Client: A tryptophan stands out in this site on serine acetyltransferase from an unclassified Fibrobacter, among aliphatic and basic side chains. The target sequence, possibly a single domain, is MNSVQCKRFKLDKICNRNNKTTVAYLWCYRTKYSSGLSILKIIAKIAISLIWKARGIGIETGAIGGGARMPHLNGIFIHENASLGEYCTIFQQVTIGANEHKCNPMNAPQIGNHVYIGAGAKILGDIVIGDNVRIGANSVVTKNVPDNMTVVGFNRILKTSSSEEKL

The starting minibinder is SDEEDKFFAEIFDFLKKKFGDKLYTDEDLVNMAEAFGDDDEEKKAAKILKSGDKKGRDKLMKKLFVKFMTAVADQLFNQ

Predicted structure:
């Protein structure tokens, strides 16, 4: 293994097979953190850097477990100190980052196995997300979430009113 | 495309000639077969490594490399 202790993982080809770019990215990621030295590993490091610039992707952690699924590989940012377990699903426009407002240095979320992270979700701070958690789209998660829970956002439906009552 | 595949295959041949055994490891072959190969190719990779068939190893790796490079090119240049 490389300097980051990343469990060898198997791509979920069934869940990613219609997205060859996700498969290519995850292979490069896996190869970057694998043991040994080869010209292919250098090519993979270069490819990740280029894909990051082209697609707005900043997955800086080396601690993502096997079976990762990223159906839409765009706008995903994951802090270097974050971790995700096995068989997680990460949709587009997800941020997993530190909560610098709380004066916390560089700690980031620790995420369990089989976690589903909906598009646009923000998971922030020194928090623990348990196993089998579902995080709804555009949710902002700043607190620990126990195993087997669902985090959701909500709509607030307002009547259309006069301009003096606008909100 | 057939022309793009031929180009990446030629790149593999150049890199193999240039770098020999430094081009890829056995782990690279296994990981690439898992990512880009079908079930038969994945089983073939394991069999080739057990038998030590160096010619079969390079032939399979070249095919997988073409799939990989095509996917990377699509990521970079396809919107």
């Amino acid at each position: 293994m490389n300097s980051v202790q990343c469990k060898r993982f198997k791509l979920d080809k069934i869940c990613n097979r219609n997205n060859k770019t996700t498969v290519a990215y995850l292979w490069c990621y896996r190869t970057k953190y694998s043991s040994g030295l080869s010209i292919l590993k250098i090519i993979a490091k270069i490819a990740i850097s280029l894909i990051w610039k082209a697609r707005g992707i900043g997955i800086e952690t080396g601690a993502i477990g096997g079976g990762a699924r990223m159906p839409h590989l765009n706008g995903i940012f994951i802090h270097e100190n974050a971790s995700l377990g096995e068989y997680c699903t990460i949709f587009q426009q997800v941020t997993i980052g530190a909560n610098e407002h709380k004066c916390n240095p560089m700690n980031a979320p620790q995420i369990g196995n089989h976690v589903y992270i909906g598009a646009g979700a923000k998971i922030l701070g020194d928090i623990v997300i348990g196993d089998n958690v579902r995080i709804g789209a555009n949710s902002v998660v700043t607190k620990n979430v126990p195993d087997n829970m669902t985090v959701v956002g909500f709509n607030r439906i307002l009547k259309t009113s006069s301009s003096e009552e606008k909100l | 495309s057939d022309e793009e595949d031929k180009f990446f295959a030629e790149i593999f041949d150049f890199l193999k000639k240039k770098f020999g055994d430094k081009l890829y490891t056995d782990e690279d072959l296994v990981n690439m077969a898992e990512a880009f190969g079908d079930d038969d190719e994945e089983k073939k990779a394991a069999k080739i490594l057990k038998s030590g068939d160096k010619k079969g190893r390079d032939k399979l790796m070249k095919k997988l490399f073409v799939k990989f490079m095509t996917a990377v090119a699509d990521q970079l240049f396809n919107q």

How does it sit?

Consultant: The complexes are models, so every structure and outcome here is computed rather than measured. That tryptophan, target W27, lies against binder M32, A35, F36 and F68. A binder loop pairs its backbone with target I39 and L40, and the fourth helix reaches target T21, I51 and R55. Each mutant is compared with the reference, the best design so far.

Client: What do G37W and E42K do together?

Consultant: Predicted affinity is about the same. Binder G37 has a backbone hydrogen bond to target K13, and E42 a salt bridge to it. Neither replacement makes a steady contact, but the pose shifts and new packing on target L40, A44 and I51 may compensate.

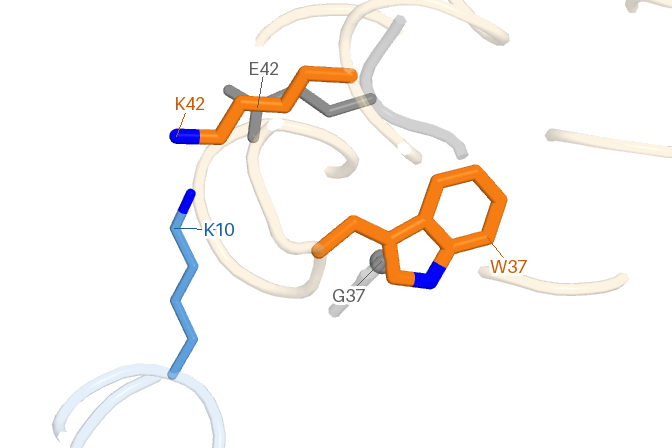
G37W and E42K near target K10, with the old binder overlaid on the new pose, old side chains gray, new ones orange and target residues blue. Throughout, dashed lines are the polar contacts of just the one model drawn; a bond that most other predictions lack is treated as absent in the text.

Client: And E34D with E42P?

Consultant: Again, predicted affinity hardly moves. Binder E34, in the second helix, forms salt bridges with target R8 and R30 and a backbone hydrogen bond to K13. The shorter aspartate keeps none, and proline drops the bridge from position 42. These charge pairs seem dispensable in the starting design.

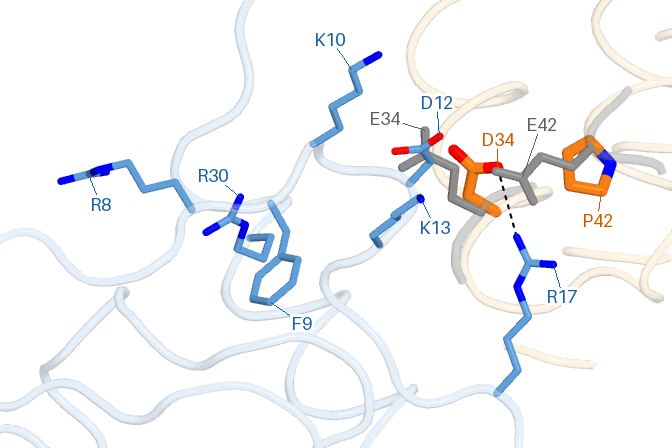
E34D and E42P with target residues including R8, K13 and R30.

Client: What about E34R with D38E?

Consultant: There is no clear change in predicted affinity. Binder R34 puts a positive charge near target R30, and loop position 38 loses its faint contact with K13. The pose shifts, adding hydrophobic contacts that may offset any repulsion.

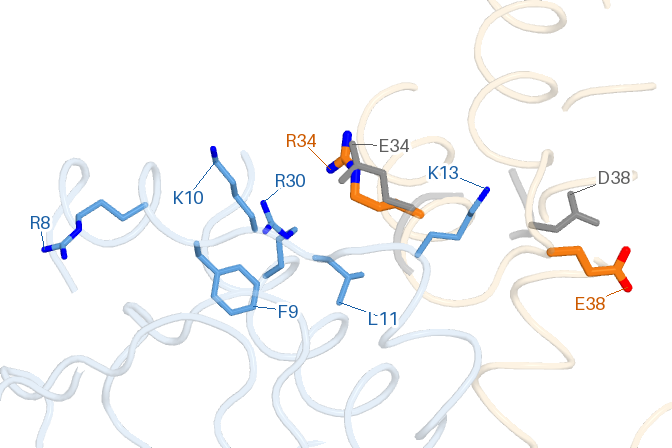
E34R and D38E with target residues including R8, K13 and R30.

Client: How does N31W fare?

Consultant: Predicted affinity stays level. Binder N31, in the second helix, hydrogen-bonds to target R30 and rests against it. Tryptophan keeps only the packing, suggesting room for bulk and little need for that bond.

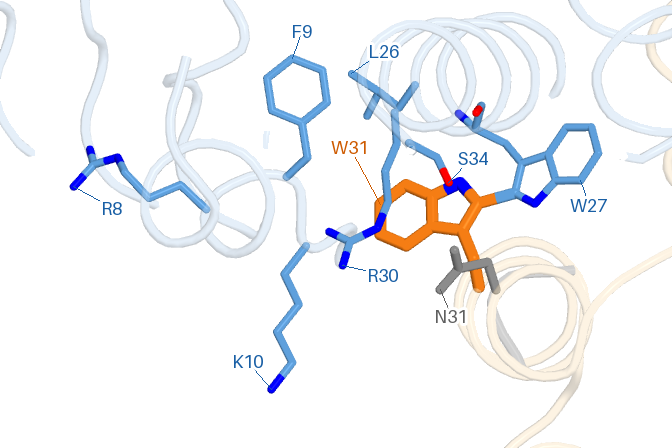
N31W with target residues including F9, W27 and R30.

Client: And F19Y with F68Y?

Consultant: Predicted affinity is lower. Binder F19, in the first helix, touches target I39, while F68, in the fourth, lies against W27, C28 and I43. The mutant has no reliable placement, so its contacts are unknown. A hydroxyl may be costly in these nonpolar surroundings, but either substitution could be responsible.

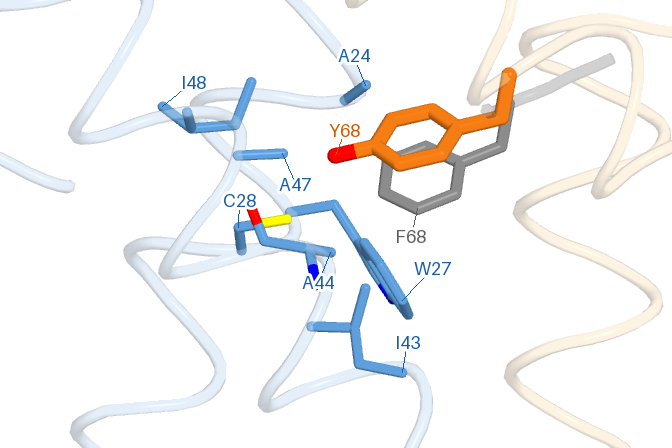
F68Y with target residues including W27, C28 and I43.

Client: What happens with E34W?

Consultant: It leaves predicted affinity essentially unchanged. The binder trades its salt bridges to target R8 and R30 for ring packing along F9, K10 and K13, keeping the backbone bond to K13. Position 34 appears to accept very different chemistries.

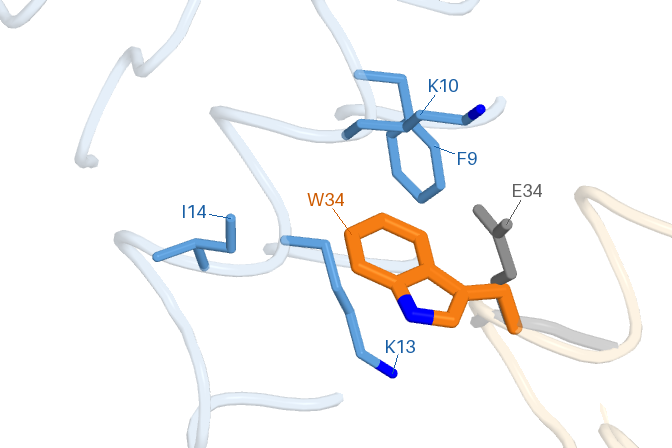
E34W beside target F9, K10, K13 and I14, with the old binder overlaid on the new pose.

Client: And L23N with M61Q?

Consultant: This pair has lower predicted affinity. Binder L23 pairs its loop backbone with target I39 and L40 and leans on I39, while M61, in the fourth helix, grazes L40. The mutant's pose is too uncertain to read. Polar amides plausibly suit this greasy patch poorly, though their effects cannot be separated.

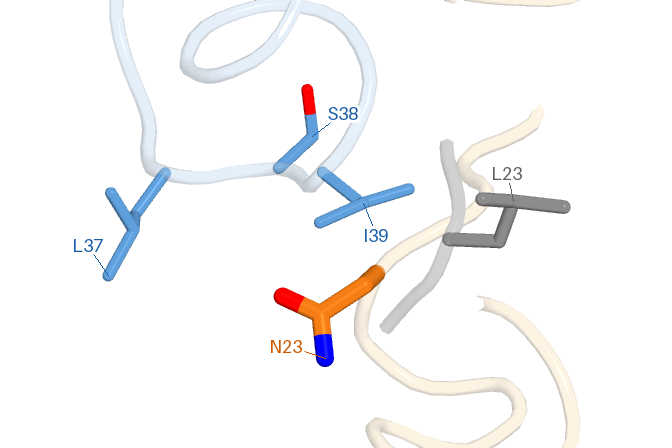
L23N beside target L37, S38 and I39.

Client: What do M61L and D74E give?

Consultant: Higher predicted affinity, so this mutant becomes the reference and both substitutions carry forward. Binder L61 lacks even methionine's light touch on target L40. Further along that helix, D74 just brushes target T21, and E74 brushes K20 too. Leucine may settle the binder's core, or the longer acid may favor the lysine, but the contacts explain little and neither can take sole credit.

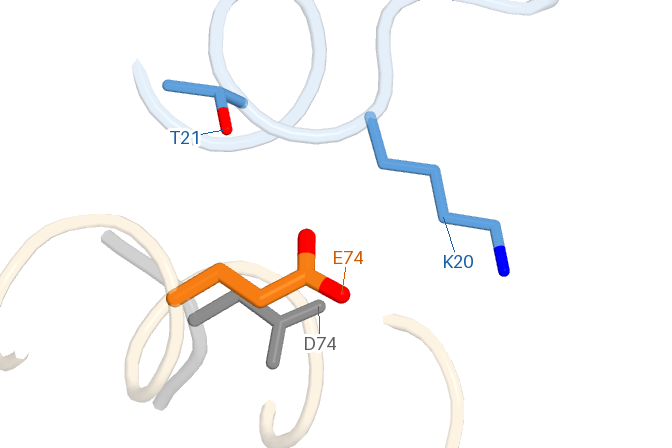
D74E beside target K20 and T21.

Client: How about L76Y with Q79N?

Consultant: Predicted affinity comes out lower. Binder L76, late in the fourth helix, nestles against target L50 and I51, whereas tyrosine only skims L50 and A54. At the binder's tip, N79 loses glutamine's marginal contact with target R55. The lost leucine packing is the likelier cause, though it is not isolated.

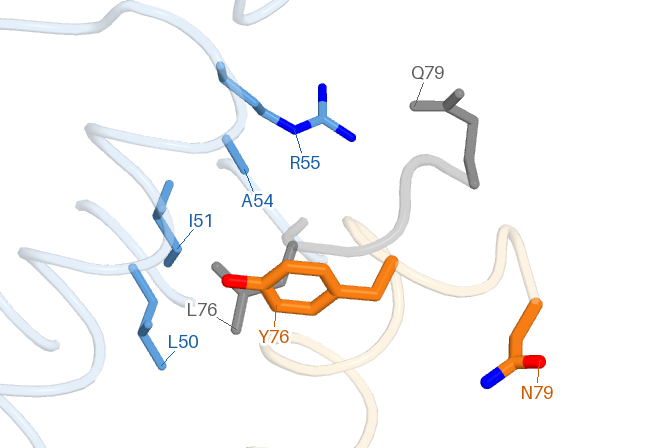
L76Y and Q79N with target L50, I51, A54 and R55.

Client: And L61F?

Consultant: Predicted affinity is much lower. Binder L61 has no lasting target contact, and phenylalanine does reach target L40, so the added contact does not explain the result. The rigid ring may crowd the binder's core or its neighbors around L40.

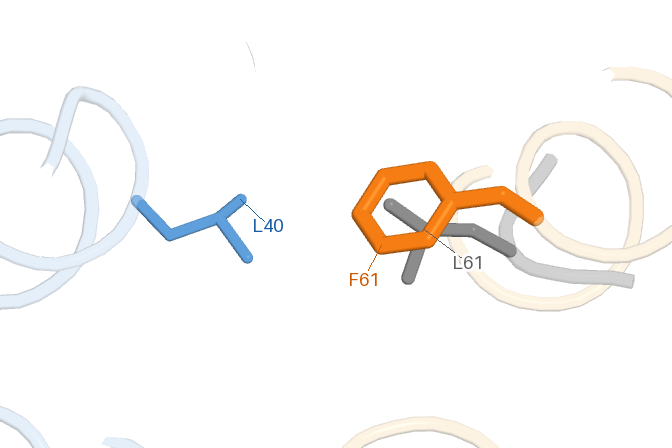
L61F beside target L40.

Client: What does Q75T do?

Consultant: Predicted affinity is much higher, and the reference now includes T75. Binder Q75 hydrogen-bonds to target R55 and the backbone of T21. Threonine gives up those side-chain bonds but keeps the packing on T21 and I51 and the backbone bond to R55. Elsewhere, binder N31 and E34 gain packing on target F9 and K10. A compact, branched side chain may seat the helix better than a long, flexible amide.

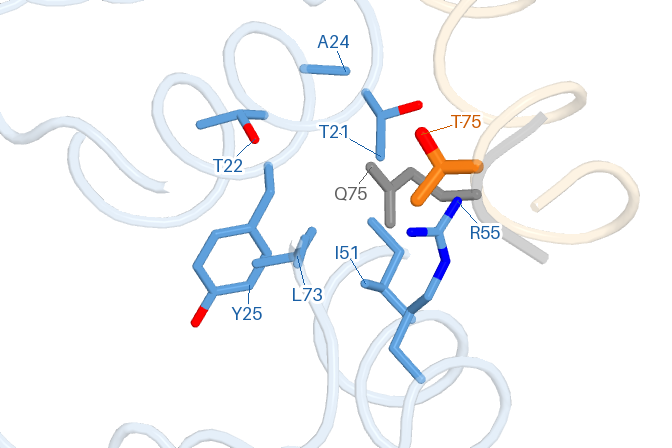
Q75T with target residues including T21, I51 and R55.

Client: And F65L?

Consultant: It makes predicted affinity much lower. Binder F65, in the fourth helix, presses on target L40, which leucine scarcely reaches. The ring's length and broad face seem necessary to cover it.

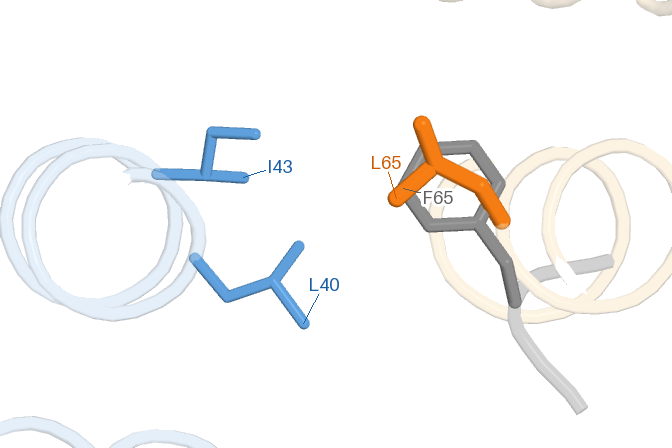
F65L beside target L40 and I43.

Client: What about F36M?

Consultant: The mutant's predicted affinity is far lower. Binder F36 ends the second helix against target A24 and W27. Methionine loses both and only grazes K13 and V23. A flexible chain probably cannot replace a flat ring against the tryptophan.

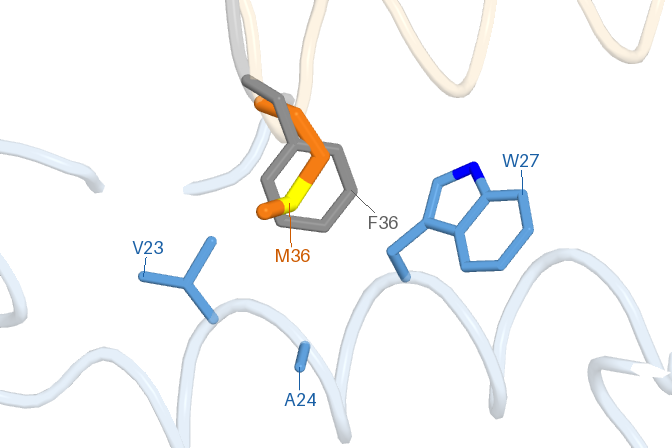
F36M beside target V23, A24 and W27.

Client: How does L23Y fare?

Consultant: Far lower in predicted affinity. Binder Y23 still rests on target I39 and pairs with its backbone, but the backbone bond to L40 gives way to one with S38. Binder E42 also loses a salt bridge to target K10. The larger residue may pull the loop out of alignment.

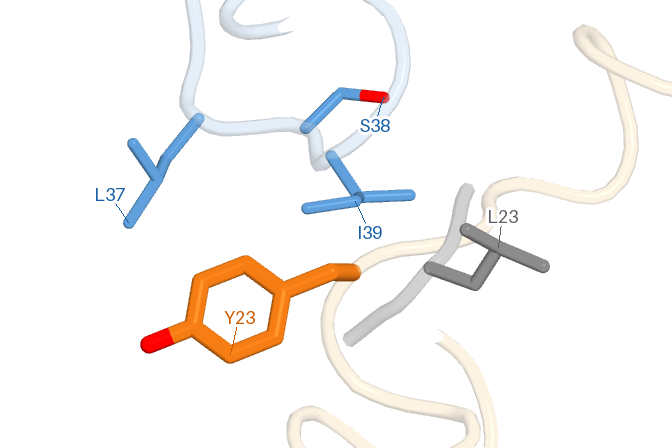
L23Y beside target L37, S38 and I39.

Client: And E42M?

Consultant: Predicted affinity is sharply lower. In this reference, binder E42, in the third helix, lies against target K10 and forms salt bridges with both K10 and K13. Neutral methionine holds neither. Lysine and proline are tolerated here in paired mutants of the starting design, where E42 bridges only K13, so the acid's value probably depends on the surrounding interface.

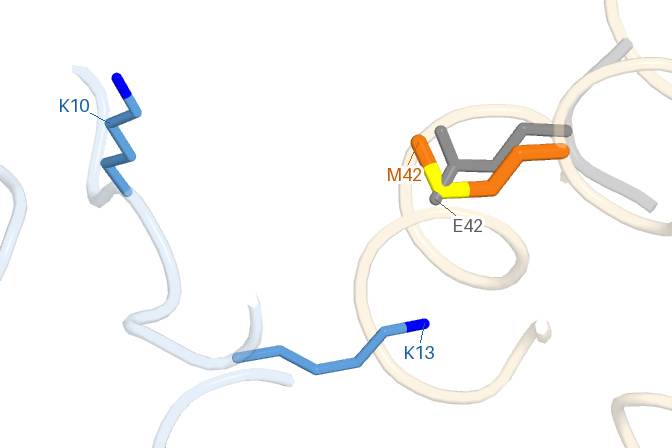
E42M beside target K10 and K13.

Client: Which design is best overall?

Consultant: The one carrying M61L, D74E and Q75T, with a confidently modelled interface and much higher predicted affinity than the start. Its sequence is SDEEDKFFAEIFDFLKKKFGDKLYTDEDLVNMAEAFGDDDEEKKAAKILKSGDKKGRDKLLKKLFVKFMTAVAETLFNQ

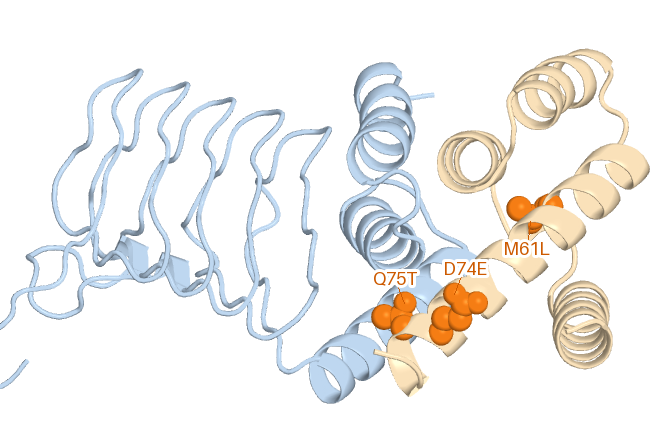
The final complex, with the target pale blue, the binder pale orange and side chains that differ from the start as orange spheres.

Client: What does this target want from a binder?

Consultant: The predictions favor well-fitted hydrophobic packing, with phenylalanine at binder 36 against target W27 and at 65 against L40. They favor leucine at 23, with its loop paired to target I39 and L40, compact threonine at 75 against T21 and I51, and glutamate at 42 where it reaches both lysines. Evidence from paired substitutions also supports binder F19, F68, L76, and L61 with E74. Binder positions 31 and 34 look permissive, at least in the starting design. The things to avoid are aromatic bulk at 23 or 61, aliphatic replacements for the rings at 36 and 65, and probably polar groups on the hydrophobic patches.